Designing a minibinder against a TusA family sulfurtransferase

The target is a sulfurtransferase TusA family protein from Reinekea.

Target sequence: MSVHQNHTEQESRLRIDTKTMRCPMPLLKLKMALSQCQVGTCIELEATDAGSKKDIPAYIELTKHRLVEQRDADGVYTFCIIKGE

Starting binder sequence: SEKEAMEEMAEEAKEKMPNEKLKEIKEEMVEEAEEEGEEELIMIVAAFIIIAMRNKDKSPEEIAELLEEYVKENGFSKSAQEFFKKVKKKILS

Backbone model:
């Protein structure tokens, strides 16, 4: 069984779990991940800190990155950001 | 590192601070947090930048009040509270 490419099914996607962290650490961890990835990478970040609901969108507005999804499920906030530039 | 992330965030915000006074204070805060390397100072600087960006229509005094609430809510050490007090003094001067 040879290795096959999974390009079409698995885009560059990173998951970041910040559920035990308080403002502004979820944002700082997001920033660190954005610096490590290629343009077009999708970052999925989870947070439980209520401040993140305001902080992450506010930060993304400063940048060329795109916040493409934001979910709130049982106190777990999920943000999907696409690296721009 | 969190220090490097703070530094990059501060650079990204450089041209987007709501006024020149806050821009200068941000630069001073970053310099001090870099010298100390203390995580709590890094957190306060990052929080200041975020608060200023969320509240572009507010006065420096109003932004200082919001940052003060953040500092009180997060139970920072005495040294970090002293750092905030220096920042507040500069904002209000």
């Amino acid at each position: 069984m040879s290795v096959h490419q999974n390009h079409t099914e698995q885009e560059s996607r990173l998951r970041i779990d910040t559920k035990t962290m308080r403002c502004p650490m979820p944002l700082l961890k997001l920033k660190m991940a954005l610096s490590q990835c290629q343009v077009g990478t999708c970052i999925e970040l989870e947070a439980t800190d209520a401040g993140s609901k305001k902080d992450i969108p506010a930060y993304i507005e400063l940048t060329k990155h795109r916040l493409v999804e934001q979910r709130d499920a049982d106190g777990v906030y999920t943000f999907c950001i696409i690296k721009g530039e | 590192s969190e220090k490097e992330a703070m530094e990059e965030m501060a650079e990204e915000a450089k041209e987007k601070m709501p006024n020149e006074k806050l821009k200068e204070i941000k630069e001073e805060m970053v310099e001090e947090a870099e010298e100390e390397g203390e995580e709590e100072l890094i957190m306060i600087v990052a929080a200041f930048i975020i608060i200023a960006m969320r509240n572009k229509d507010k006065s420096p005094e109003e932004i200082a009040e919001l940052l003060e609430e953040y500092v009180k809510e997060n139970g920072f050490s005495k040294s970090a509270q002293e750092f905030f007090k220096k920042v507040k003094k500069k904002i209000l001067s």

All structures and outcomes described here were predicted by computation, and none was measured in an experiment.

Variant 1. Predicted affinity after R54Q stood level with that of the starting design. Arg54, on the binder's third helix, had formed a salt bridge with target Asp55 and lain against target Lys54 and Ala58. Glutamine kept only the Ala58 contact, while binder Glu40, Met43 and Phe76 picked up contacts with target Arg22. The salt bridge appeared dispensable, but the edit offered no advantage and was not kept.

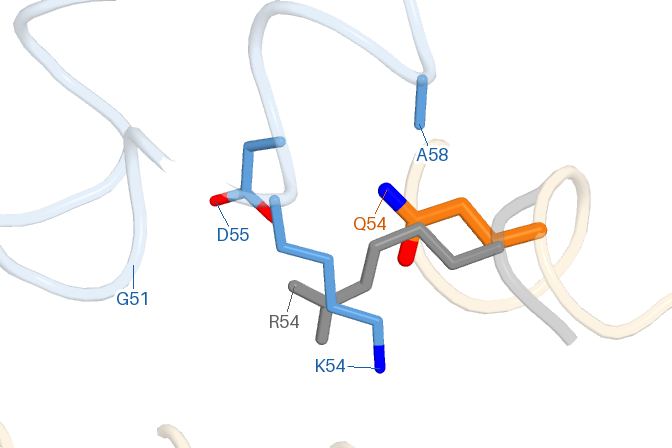
R54Q beside target Lys54, Asp55 and Ala58, with the old side chain in gray, the new one in orange and the target's residues in blue. Each close-up shows one of several predicted models, with close polar atoms joined by dashes; the description keeps to bonds found in a majority of the models.

Variant 2. Predicted binding with I50M improved. Ile50, on the third helix, had rested against target Leu27 and Asp55. Methionine held those contacts and also reached target Ala58 and Tyr59. Its longer, flexible, unbranched side chain probably fitted this largely nonpolar patch between the target's helices more fully. This variant became the best design so far.

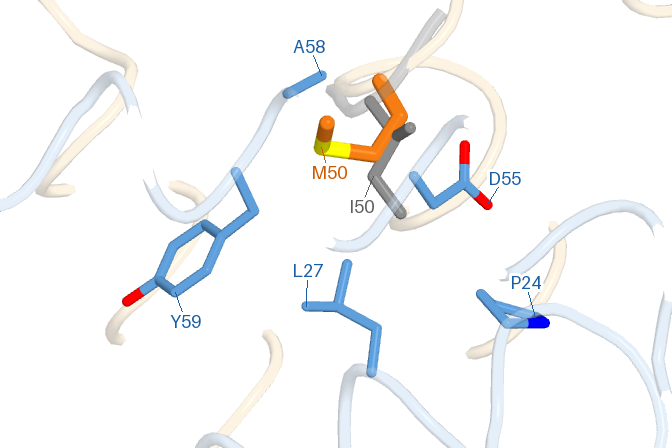
I50M with target Pro24, Leu27, Asp55, Ala58 and Tyr59.

Variant 3. For this binder, E39F+M43E was predicted to hinder binding severely, and no reliable complex emerged. Both positions lie on the third helix, where Glu39 had touched target Met25, and Met43 had covered target Arg22, Pro24 and Met25. A bulky ring at 39 may have crowded the site, or a charge at 43 may have suited it poorly, but this variant could not separate the two. Neither edit was kept.

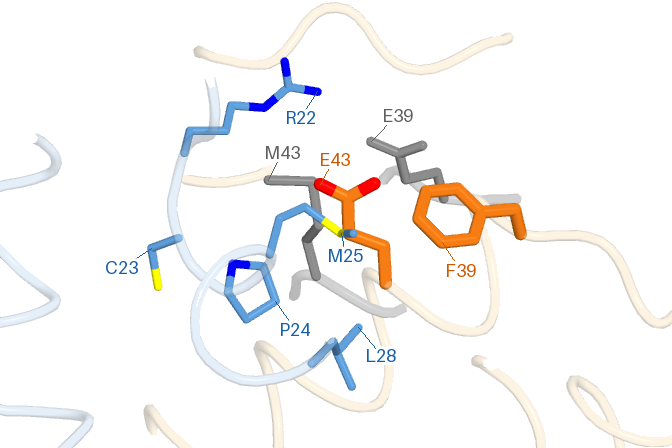
E39F and M43E near target Arg22, Pro24, Met25 and Leu28.

Variant 4. S1T+M50F against the best design so far: the predicted advantage lay with the existing design, by a wide margin. The variant could not be placed on the target with confidence. Binder Ser1 had only grazed target Met32, whereas Met50 had been fitted among target Leu27, Asp55, Ala58 and Tyr59. A rigid ring too large for that space was the likelier cause, though M50F was not tried alone. Both edits were dropped.

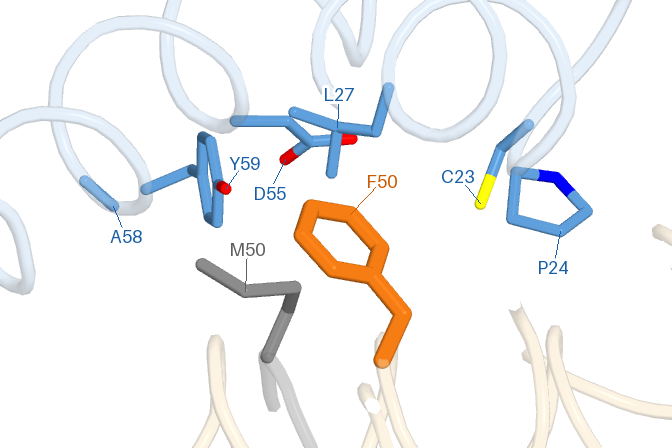
M50F with target Pro24, Leu27, Asp55, Ala58 and Tyr59.

Variant 5. With E2Q installed, the design was predicted to be an inferior binder. Glu2, on the first helix, had made a salt bridge with target Lys29 and lain against target Met25 and Met32. Glutamine retained only the Met25 contact. Since the two side chains are nearly the same size, the loss probably came from removing the negative charge opposite the lysine. Glu2 stayed.

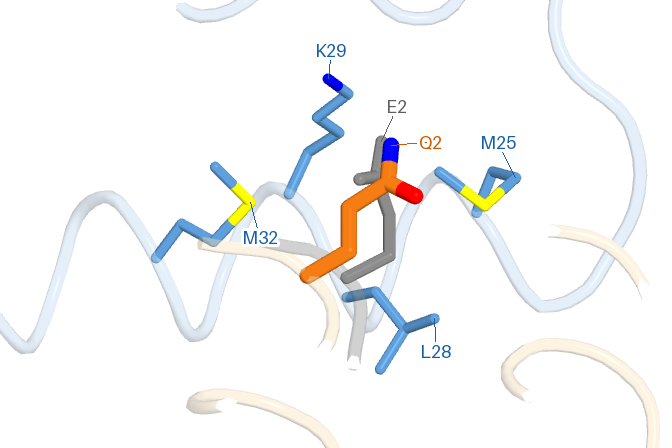
E2Q with target Met25, Leu28, Lys29 and Met32.

Variant 6. Predicted affinity after E12T stood far below that of the best design so far, and the binder had no dependable pose. Glu12, on the first helix, had formed a salt bridge with target Lys31 while hydrogen bonding to target Tyr59 and leaning against it. Threonine is uncharged and probably too short to bridge those residues, and it is also less favorable in a helix. Glu12 was retained as an apparent anchor.

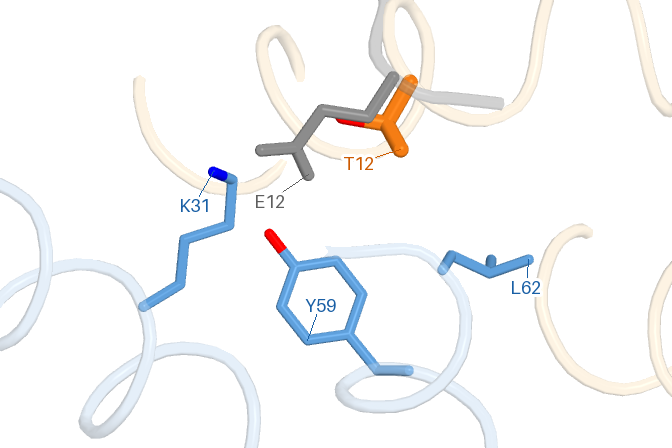
E12T with target Lys31, Tyr59 and Leu62.

Variant 7. Predicted binding with E40A+I42A worsened sharply, leaving no trustworthy arrangement of the two proteins. On the third helix, Glu40 had paired with Arg22 in a target loop, and Ile42 had just brushed target Leu28. Alanine cannot make that salt bridge, and trimming the isoleucine may have loosened the binder's own packing. Either could have contributed, and neither edit was carried forward.

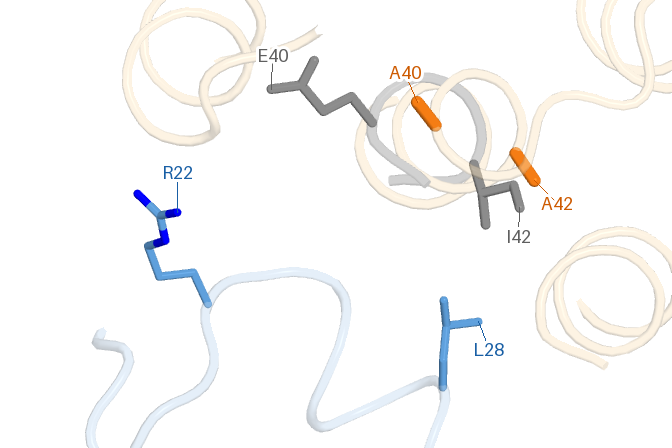
E40A and I42A with target Arg22 and Leu28.

Variant 8. For this binder, E2K+E8R was predicted to hinder binding greatly, and no credible pose was found. Glu2 and Glu8, both on the first helix, had formed salt bridges with target Lys29 and Lys31 respectively. The edits put positive charges where those lysines had met negative ones, presumably turning attraction into repulsion. That reading agreed with E2Q, although each reversal's share was unknown. Both glutamates stayed.

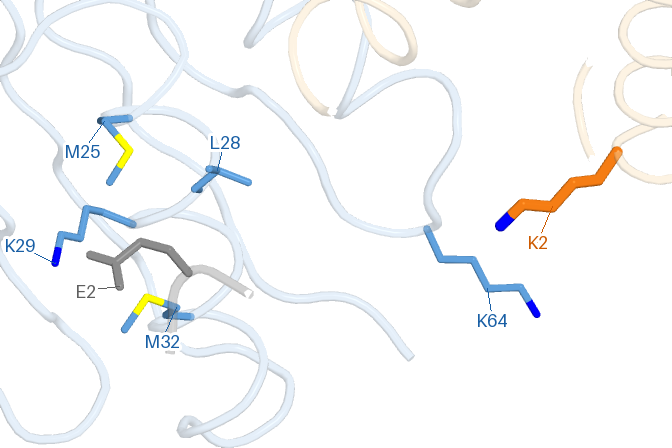
E2K, with the variant laid onto the earlier design's pose, near target Met25, Lys29 and Met32.

Variant 9. M50I+M53D against the best design so far: the prediction strongly favored the existing design, and the variant's placement was uncertain. M50I restored the starting isoleucine, which had not reached target Ala58 or Tyr59 but had supported a complex. That pointed toward M53D, one turn further along the third helix, where a short, charged side chain replaced a methionine resting on target Leu62. Neither edit was kept.

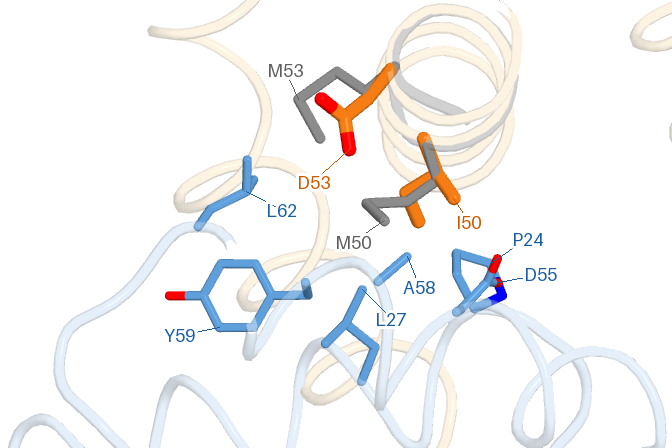
M50I and M53D, with the variant laid onto the earlier design's pose, near target Leu27, Ala58, Tyr59 and Leu62.

Variant 10. With M43E+M53L installed, the design was predicted to be an equivalent binder. Binder Glu43 no longer lay against target Arg22 but still touched Pro24 and Met25, probably through the nonpolar part of its side chain. Binder Leu53 met target Leu62 as methionine had, preserving a hydrophobic pairing. The tolerance of M43E here cast suspicion on E39F in variant 3, without proving it responsible. The best design so far was unchanged.

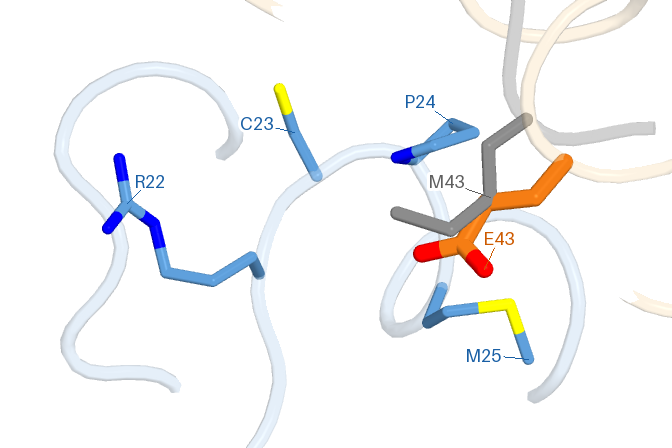
M43E with target Arg22, Cys23, Pro24 and Met25.

Variant 11. Predicted affinity after M9E+M43Y fell far below that of the best design so far, with no convincing complex. Met9, on the first helix, had lain against target Leu27 and Lys31, so glutamate there risked burying a charge beside the leucine. Binder Tyr43 brought a broad ring to the place where a flexible chain had followed target Arg22, Pro24 and Met25. Both explanations were plausible, and both edits were discarded.

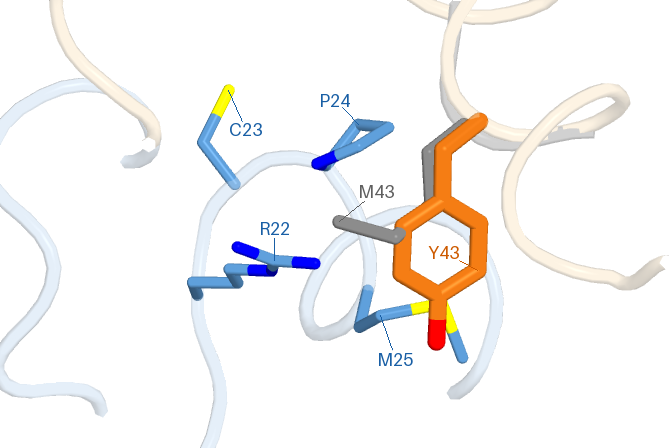
M43Y, with the variant laid onto the earlier design's pose, near target Arg22, Pro24 and Met25.

Variant 12. Predicted binding with M53D+N74R worsened greatly, and the model settled on no reliable pose. Aspartate again replaced the binder methionine facing target Leu62. Asn74, on the fourth helix, had hydrogen bonded through its backbone to target Arg22. Arginine could in principle keep that bond but would bring a like charge close by. The repeated loss with M53D suggested that position 53 needed to be nonpolar, though the edit was never isolated. Neither was kept.

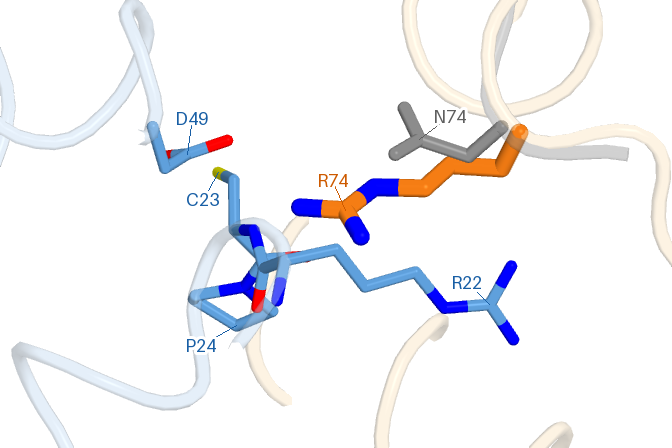
N74R, with the variant laid onto the earlier design's pose, near target Arg22, Cys23, Pro24 and Asp49.

Variant 13. For this binder, R54K+Y70L was predicted to hinder binding. Lysine at binder position 54 scarcely reached target Asp55, the arginine's salt bridge partner. On the fourth helix, Tyr70 had hydrogen bonded to the backbone of target Cys23 and rested on Cys23 and Pro24; leucine, lacking the hydroxyl, touched Pro24 and Met25 instead. The binder shifted, with Met9 and Met43 meeting target Leu28 while Glu2, Ala5 and Glu8 lost packing contacts. Since variant 1 had tolerated losing the salt bridge, Y70L seemed the likelier cause. Both edits were dropped.

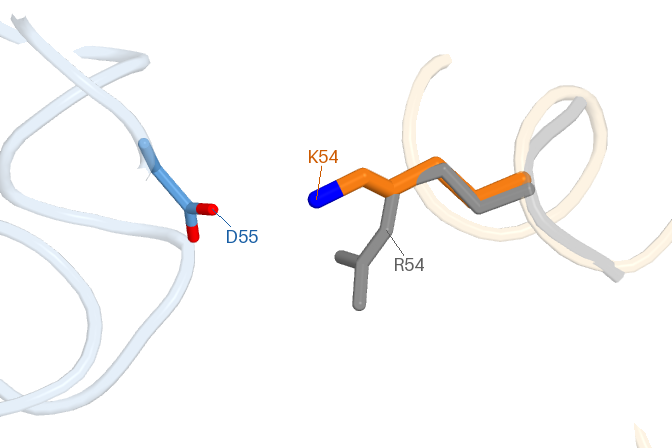
R54K near target Asp55, with the old binder laid onto the new pose.

Variant 14. K26L+E34A against the best design so far: the predicted advantage went to the variant. Both positions lie on the binder's second helix, and neither made a lasting contact with the target before or after, so the contacts did not explain the gain. Leucine and alanine both favor helices and may have steadied the binder's fold. The pair was carried forward in the new best design so far.

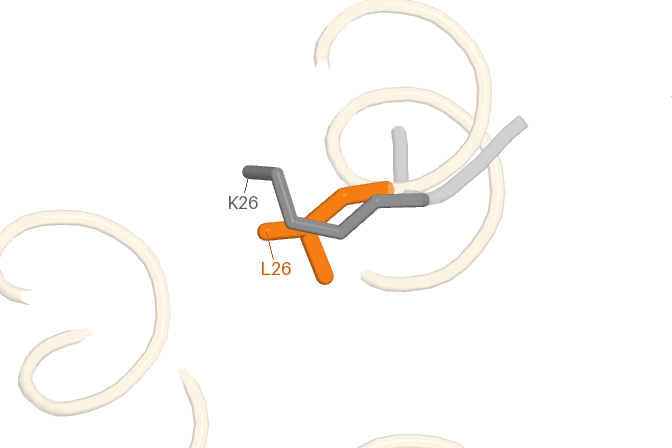
K26L, with no target residue close enough to be drawn.

Variant 15. With K16L installed, the design was predicted to be an inferior binder. Lys16, on the first helix, had lain against target Leu62, and leucine did the same, so the contacts offered no clear reason. In the starting design this lysine had also hydrogen bonded to the backbone of Leu62, hinting that a long side chain with a polar tip suited the spot. Lys16 stayed.

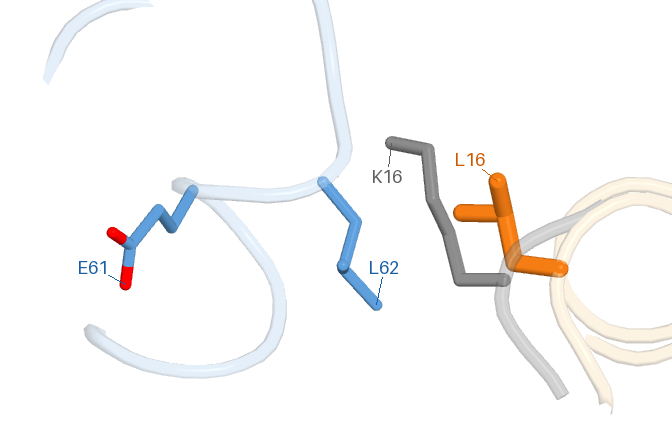
K16L with target Glu61 and Leu62.

Variant 16. Predicted affinity after A46V+R54Q stood far above that of the best design so far. On the third helix, Ala46 had touched target Pro24 and Leu28; valine touched only Pro24, perhaps more snugly, and binder Glu2 now reached Leu28. Gln54 still lay against target Lys54 and Ala58, traded the Asp55 salt bridge for a hydrogen bond, and removed a positive charge from beside the target lysine. R54Q alone had made no difference in the starting design, so the gain may have come from valine, the combination or the changed background. Both edits were carried forward.

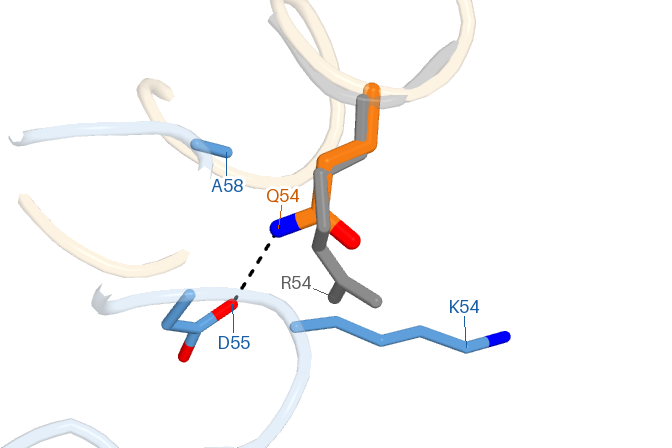
R54Q with target Lys54, Asp55 and Ala58.

Variant 17. Predicted binding with E8V+E39D worsened markedly. Binder Glu8 had made a salt bridge with target Lys31 and a hydrogen bond to target Ser35, whereas valine merely rested against the lysine. Binder Asp39, a carbon shorter than glutamate, lost steady contact with target Met25. The missing polar bonds at position 8 seemed the larger cost, but the edits were not separated, and neither was kept.

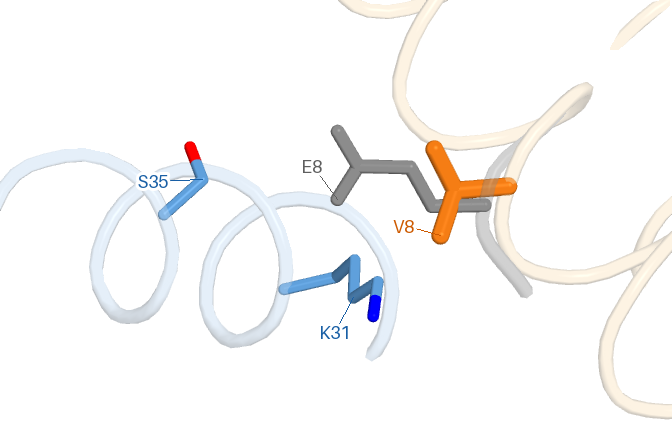
E8V with target Lys31 and Ser35.

Variant 18. For this binder, E27D+Q81L was predicted to leave binding about the same. Position 27 lies on the binder's second helix and position 81 on its fifth, and neither engaged the target consistently with the old or new side chain. The edits were not adopted.

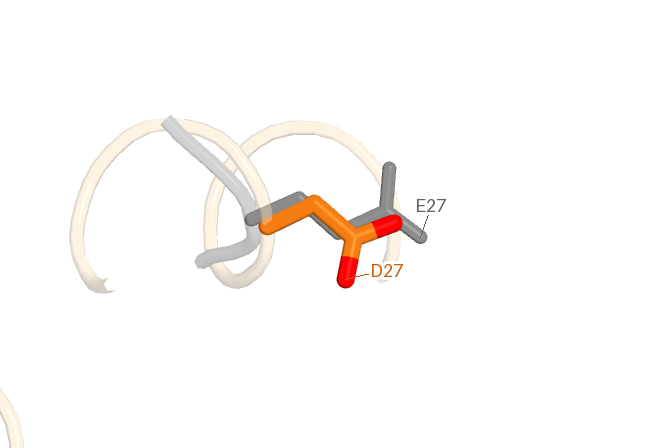
E27D, with no target residue near enough to be shown.

The best design overall was variant 16, carrying K26L+E34A+A46V+I50M+R54Q. It was predicted to bind far better than the starting design, through a confidently modelled interface.

Final binder sequence: SEKEAMEEMAEEAKEKMPNEKLKEILEEMVEEAAEEGEEELIMIVVAFIMIAMQNKDKSPEEIAELLEEYVKENGFSKSAQEFFKKVKKKILS

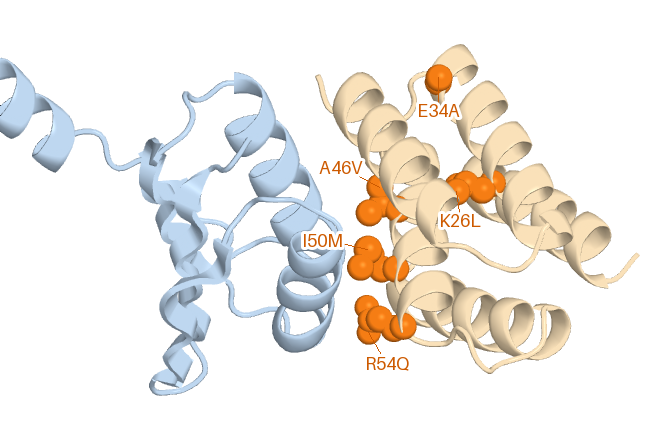
The whole final complex, with the target in pale blue, the binder in pale orange and the side chains that differ from the start as orange spheres.

Against this target, the predictions favored acidic side chains facing its positive charges. On the binder's first helix, Glu2 met target Lys29, while Glu8 and Glu12 shared target Lys31 and hydrogen bonded to Ser35 and Tyr59 respectively. Single edits supported Glu2 and especially Glu12, as well as Lys16 over leucine beside target Leu62. Binder Glu40 supplied a further salt bridge to target Arg22.

They also favored nonpolar side chains of moderate size across the middle of the site: binder Met9 and Met50 against target Leu27 and Tyr59, Val46 against Pro24, and methionine or leucine at 53 against Leu62. Binder position 43 accepted methionine or glutamate over target Pro24 and Met25, with Glu39 also reaching Met25. The best design held the target's Arg22 and Cys23 loop through binder Asn74 and Tyr70, and placed neutral Gln54 beside target Lys54 and Asp55. Away from the interface, the predictions favored binder Leu26 and Ala34 together.

They disfavored removing or reversing the first helix's interface charges. Variants with aromatic rings at binder positions 39, 43 or 50, acids at 9 or 53, alanines at 40 and 42, leucine at 70 or arginine at 74 also fared poorly, although each of these edits came with another and remains a caution rather than an isolated effect.